# A nanobody against an acidic carrier domain

How does a binder hold a surface where negative charges lie among greasy side chains? Covering hydrophobic groups is favorable, but burying a carboxylate without a partner is costly. That is the problem posed by this site on a carrier domain-containing protein from Gammaproteobacteria.

Target: MKYLKLVLYSVLAITYSNFVWANSCDAVDDKVLDAMAKTLDVRVDEIAIDKTFYAQNFDTDVLDLITVVVDIEEAIGVELKDEDVVDPVVYFDEEEFKPKIKNKVTVREFQEIVHKACANSLH

Starting nanobody: QVQLVESGGGLVQAGDSLRLACAASGITSSIQAMGWFRQAPGKEREYIARISIDKGRTYYADSVKGRYTISRDNAKNTAYLQMNSLKPEDTANYYCAARNREGRNRDPEYFDYWGQGTQVTVSS

In silico complex, binder last:
């Protein structure tokens, strides 16, 4: 009886942890692509992961990026901090006096940024 | 700041079309996006559509997708909402809104400035 309850708790804890983790951050890379495809009105297979937003002729502004981030948050069930997911990708252009997406960030680098932000939000 | 004035509302019949306009004035260079909301009597305000000023990317709520078109004329600082195939359920007060590009609000449906609204009434 005592050992059965202990084993049961261990199994439930392992299963629960894996389930929560799998539902939260394990699918981030795919969720990033789905959110980008939705906002940019393209198919997921049209997104080249190793290219920048600029190199793919995505007509993307900061509002599009924010929209993508919000769609990712809804899909993974986790709120992402601006300093973790927006600030690494966006800079303020003093000459044009507006925020802009950094020209050298690839889609793969954005996926990595979001994955790290997701992991940070869970801990 | 920014002031928004809606126009083009009125009484129409089901199946008709109507075009709303929203003229922005003030510090219009600060506008990142313009949008439209509506509020039917006794209901919460509903997001309808937005358009980004820089790239012209549009977003629509599912309830109006395919029937409404948002557009902009940056030279006139004006956003338009073309509403086709109007239904009695589209009866509402329609509000223009504008989003400031310097703000840090993460909600893409958040807007800083609001017009006073224009009434659209669709009769049977």

Nothing here has been tested at the bench: all structures and effects on binding are computed. Numbering runs sequentially along each chain, without an antibody scheme. Every mutation is in the binder, and each variant is compared with the running best.

## CDR3 and its neighbors

Arg106 forms salt bridges with the target's Glu73 and Asp82 and hydrogen-bonds to its Leu80 backbone. Would Arg106Leu be a predicted gain or loss for binding?

Result: A large loss. No reliable pose emerges, probably because leucine supplies neither positive charge nor side-chain hydrogen bonds.

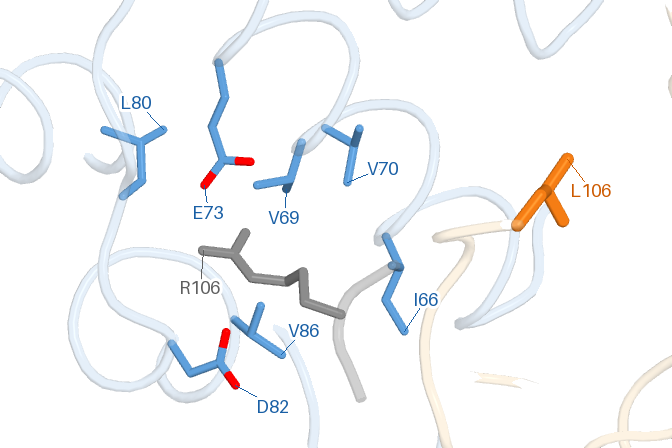
Arg106Leu by target Glu73, Leu80 and Asp82, with the old side chain gray, the new one orange and target residues blue, as in every close-up. Dashes in these pictures mark polar contacts in a single prediction; the text counts only contacts that most of the models share.

Glu102 has no lasting contact with the target. Is Glu102Tyr bad news for predicted binding?

Result: No, it is good news, and this variant becomes the running best. Tyr102 lies against the target's Phe92, Phe97 and Pro99 and hydrogen-bonds to the Phe97 backbone. Its ring likely covers hydrophobic surface that glutamate leaves unused.

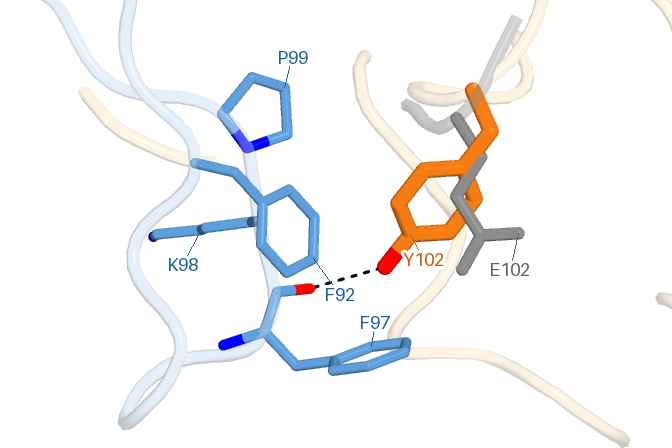
Glu102Tyr beside target Phe92, Phe97 and Pro99.

## CDR2 and the aspartate cluster

Ser52 hydrogen-bonds to the target's Asp61. Good or bad for modelled binding: Ser52Asp?

Result: Very bad. The binder cannot be placed with confidence. The likely cause is repulsion between the new carboxylate and the target's Asp61 and Asp64.

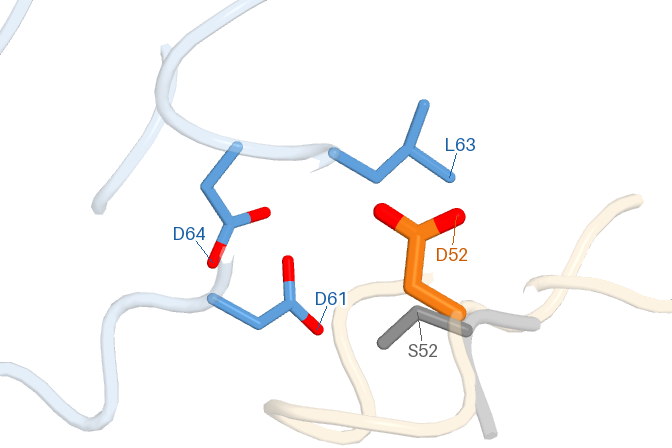
Ser52Asp near target Asp61, Leu63 and Asp64.

Arg57 touches the target's Thr39 and Leu40, hydrogen-bonds to its Asp59 backbone and forms a salt bridge with its Asp64. Is Arg57Ser a gain or a loss for predicted binding?

Result: A large loss, with no dependable pose. Serine presumably lacks both the reach and the charge to serve these partners.

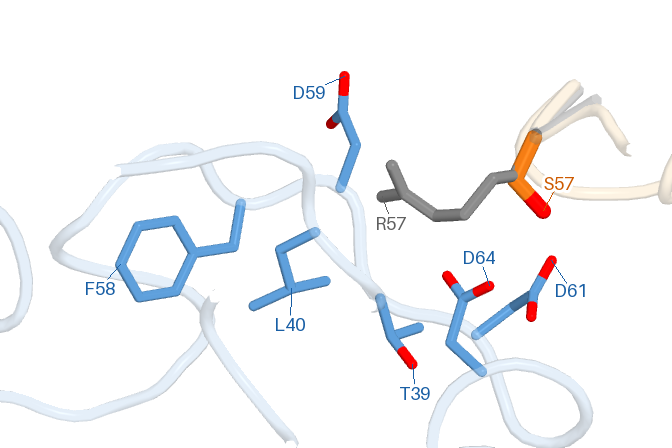
Arg57Ser among target Thr39, Leu40, Asp59 and Asp64.

## The phenylalanine patch and the flanking charges

Tyr102 rests on the target's Phe92, Phe97 and Pro99. Does Tyr102Arg spell trouble for predicted binding?

Result: Yes, serious trouble. Arginine still touches Phe92 but loses the other contacts, including the backbone hydrogen bond. A flexible, charged chain seems a poor substitute for a ring here.

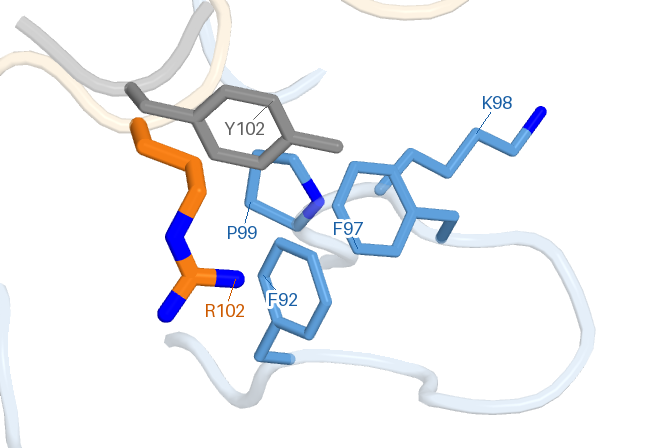
Tyr102Arg beside target Phe92, Phe97 and Pro99.

Take the same tyrosine, with the same partners. Is Tyr102Ser good or bad for computed binding?

Result: Bad. Ser102 makes no persistent contact, and binder Arg104 loses a salt bridge to target Asp82, although binder Pro108 gains contact with target Val70. A hydroxyl without the ring apparently cannot span the patch.

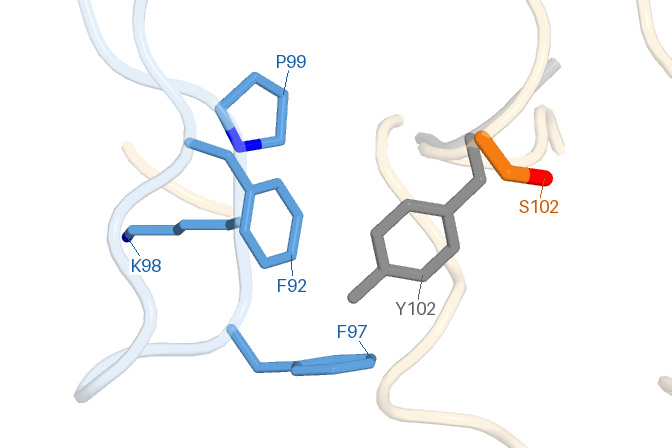
Tyr102Ser with target Phe92, Phe97 and Pro99.

Asp54 pairs with the target's Lys98, Lys55 lies against its Asp59 and Asp61, and Arg106 engages its Val70, Glu73, Leu80 and Asp82. Would Asp54Gln, Lys55Ala and Arg106Leu together bring a predicted gain or loss?

Result: A large loss, leaving the pose uncertain. Arg106Leu does this much on its own, so the other mutations cannot be judged.

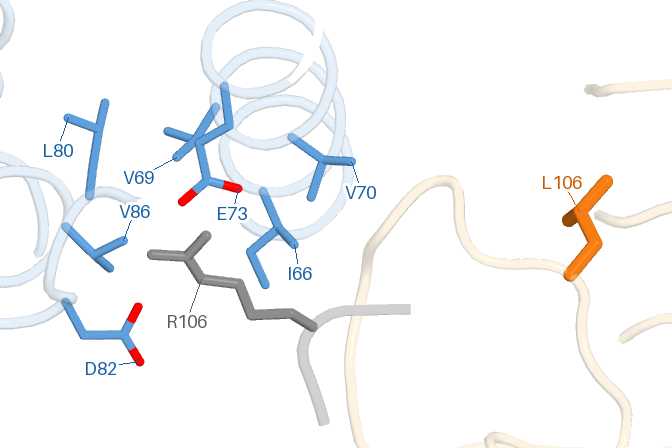
Arg106Leu, one of this variant's mutations, near target Val70, Glu73 and Asp82.

Return to Tyr102 and the target's Phe92, Phe97 and Pro99. Is Tyr102Val bad news for modelled binding?

Result: Yes, very bad news. No convincing complex forms. Hydrophobicity alone seems insufficient, as valine is short and lacks a flat face. The contacts do not explain why it fares worse than serine.

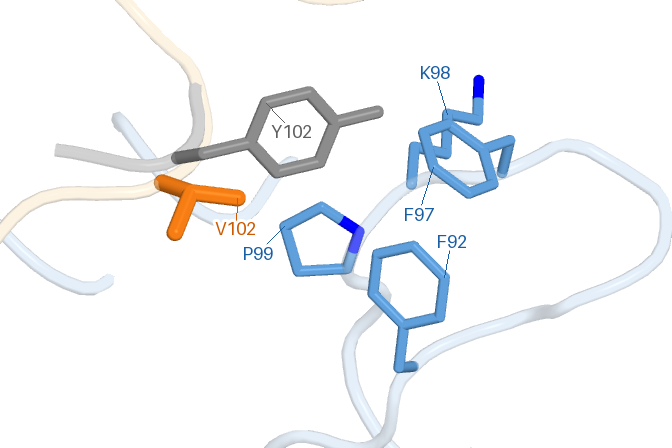
Tyr102Val facing target Phe92, Phe97 and Pro99.

## Polar contacts across CDR2 and CDR3

Lys55 sits against the target's Asp59 and Asp61. Good or bad for predicted binding: Lys55Asn?

Result: Good, and Asn55 joins Tyr102 in the running best. It hydrogen-bonds to the target's Asp61, Asp64 and Asp59 backbone, while binder Tyr59 gains a hydrogen bond to Asp64. This network plausibly outweighs the lost positive charge and the closer approach of binder Asp54 to target Asp61.

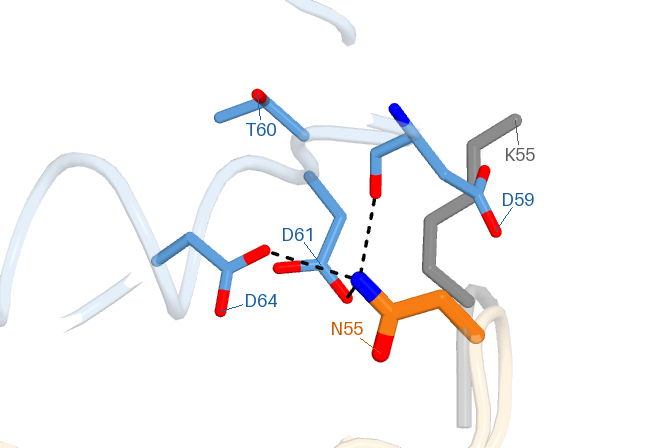
Lys55Asn among target Asp59, Asp61 and Asp64.

Arg106 still holds the target's Glu73, Asp82 and Leu80 backbone. Should we expect a gain or a loss in binding from Arg106Ala?

Result: A loss. Alanine keeps no stable contact, the binder shifts, and its Arg50 and Tyr59 lose hydrogen bonds to target Thr67 and Asp64. Removing the charged anchor may therefore unsettle distant contacts too.

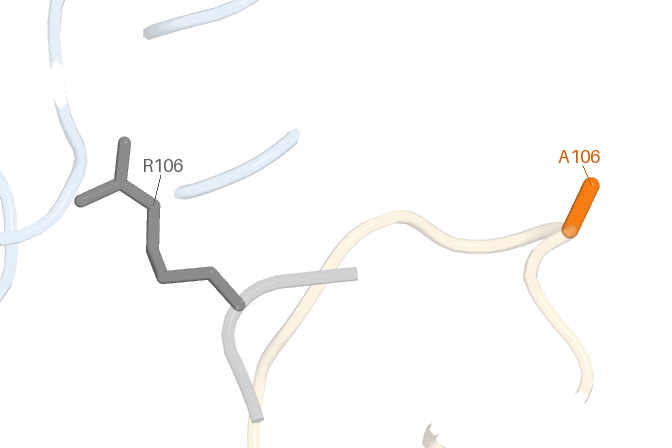
Arg106Ala with the old binder overlaid on the new pose, and no target residue near enough to draw.

Ser52 hydrogen-bonds to the target's Asp61, Asn55 to its Asp59, Asp61 and Asp64, and Arg104 forms a salt bridge with its Asp87. Are Ser52Asn, Asn55Lys and Arg104His together bad news for predicted binding?

Result: No, they are good news, and all three enter the running best. Asn52 touches target Leu63 and hydrogen-bonds to Asp64. Lys55 lies along target Asp59, Thr60 and Asp61, while His104 has no regular partner. Binder Tyr59 gains contact with target Thr39, and Tyr102 loses target Pro99. Perhaps Asn52 takes over the bonding to Asp64 from Asn55, but no single mutation can be credited.

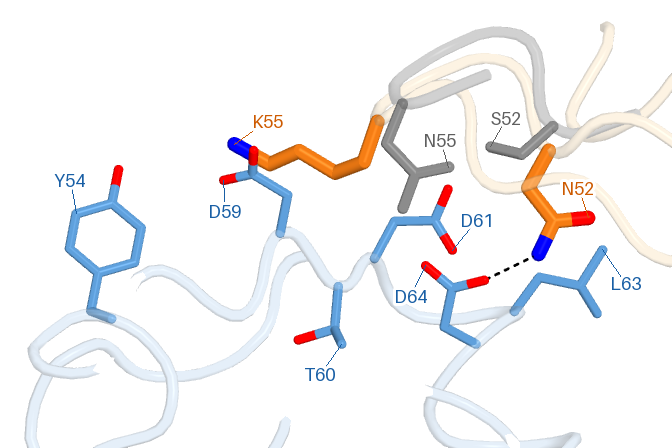
Ser52Asn and Asn55Lys near target Asp59, Asp61, Leu63 and Asp64.

## The hydrophobic center and the acidic edges

Gln32 in CDR1 touches the target's Leu63, Ile53 only grazes its Asp61, and Tyr102 contacts and hydrogen-bonds to its Phe97. Good or bad for modelled binding: Gln32Phe, Ile53Arg and Tyr102Phe together?

Result: Very bad, with no trustworthy pose. Added bulk at 32 or 53 could be responsible, as could the missing hydroxyl at 102, and this variant cannot separate them.

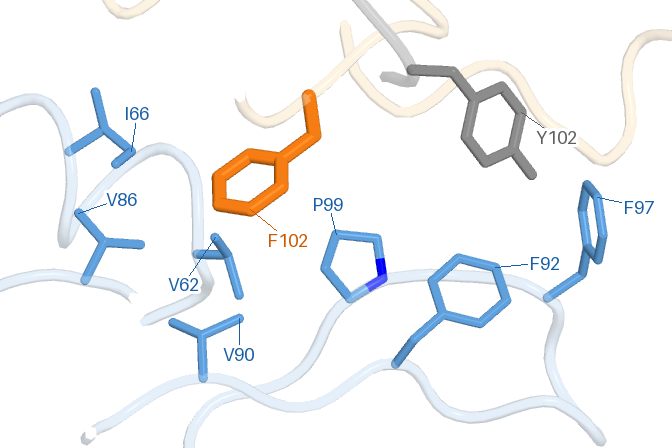
Tyr102Phe, one of this variant's mutations, near target Phe92, Phe97 and Pro99.

Arg106 keeps its links to the target's Glu73, Asp82 and Leu80. With the current CDR2, would Arg106Leu be a predicted gain or loss?

Result: A large loss. The binder again finds no secure placement, suggesting that the accumulated mutations cannot replace these salt bridges.

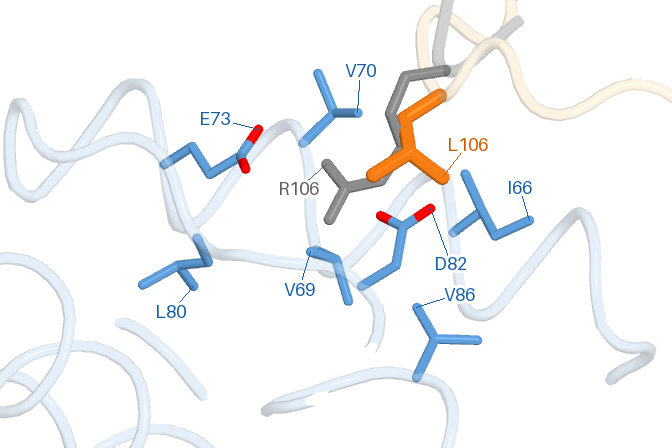
Arg106Leu beside target Glu73, Leu80 and Asp82.

Arg57 pairs with the target's Asp64, touches its Leu40 and hydrogen-bonds to its Thr39 and Asp59 backbones. Is Arg57Asn bad news for computed binding?

Result: Yes, very bad news, and the pose is unresolved. Asparagine can donate hydrogen bonds but, like serine, is probably too short and lacks the charge.

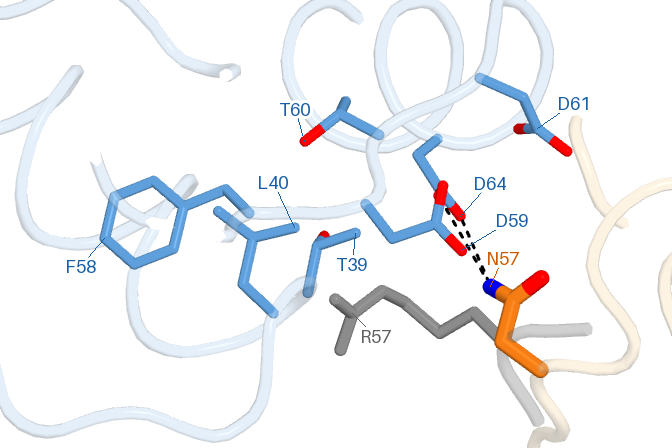
Arg57Asn among target Thr39, Leu40, Asp59 and Asp64.

Consider Arg106 with its target partners Glu73, Asp82 and Leu80. Is Arg106Ile good or bad for predicted binding?

Result: Very bad, without a credible pose. Like leucine, isoleucine offers the carboxylates no partner. Both may fare worse than alanine because they also crowd these groups with nonpolar bulk.

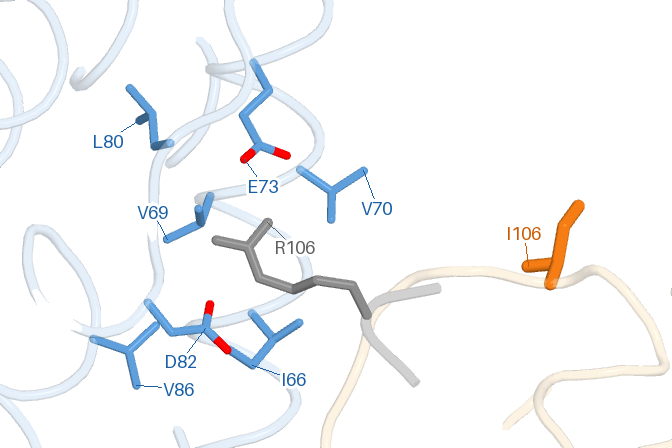
Arg106Ile near target Glu73, Leu80 and Asp82.

## What this target wants

The best design overall carries Ser52Asn, Glu102Tyr and Arg104His, with Lys55 restored. Its modelled interface is confident, and it is predicted to bind far better than the start.

Final nanobody: QVQLVESGGGLVQAGDSLRLACAASGITSSIQAMGWFRQAPGKEREYIARINIDKGRTYYADSVKGRYTISRDNAKNTAYLQMNSLKPEDTANYYCAARNRYGHNRDPEYFDYWGQGTQVTVSS

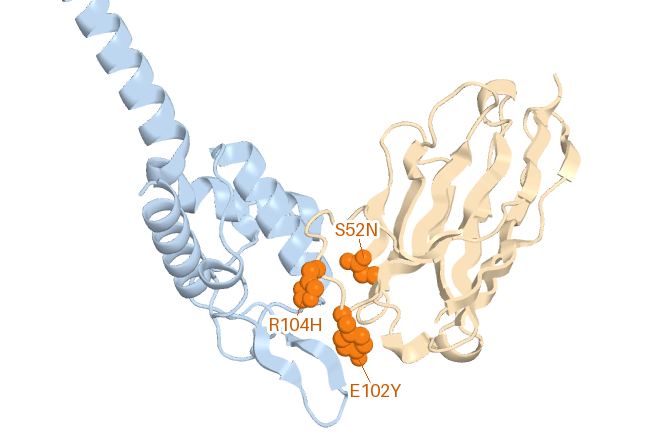
The final complex, with the target pale blue, the binder pale orange and side chains that differ from the start as orange spheres.

The predictions favor long, positive side chains at binder positions 57 and 106: Arg57 for the target's Asp64 and nearby backbone, and Arg106 for its Glu73 and Asp82. They also favor tyrosine at 102, whose ring meets the target's phenylalanine patch.

Toward the target's Asp61 and Asp64, they favor a neutral hydrogen-bond donor at binder position 52. Position 55 depends on context: asparagine beats lysine alongside Ser52, while lysine accompanies Asn52 and His104 in the best design. The salt bridge from binder Arg104 appears dispensable in that combination.

The predictions argue against negative charge at 52, short neutral residues at 57, aliphatic residues at 106, and trading the ring at 102 for a small or charged side chain.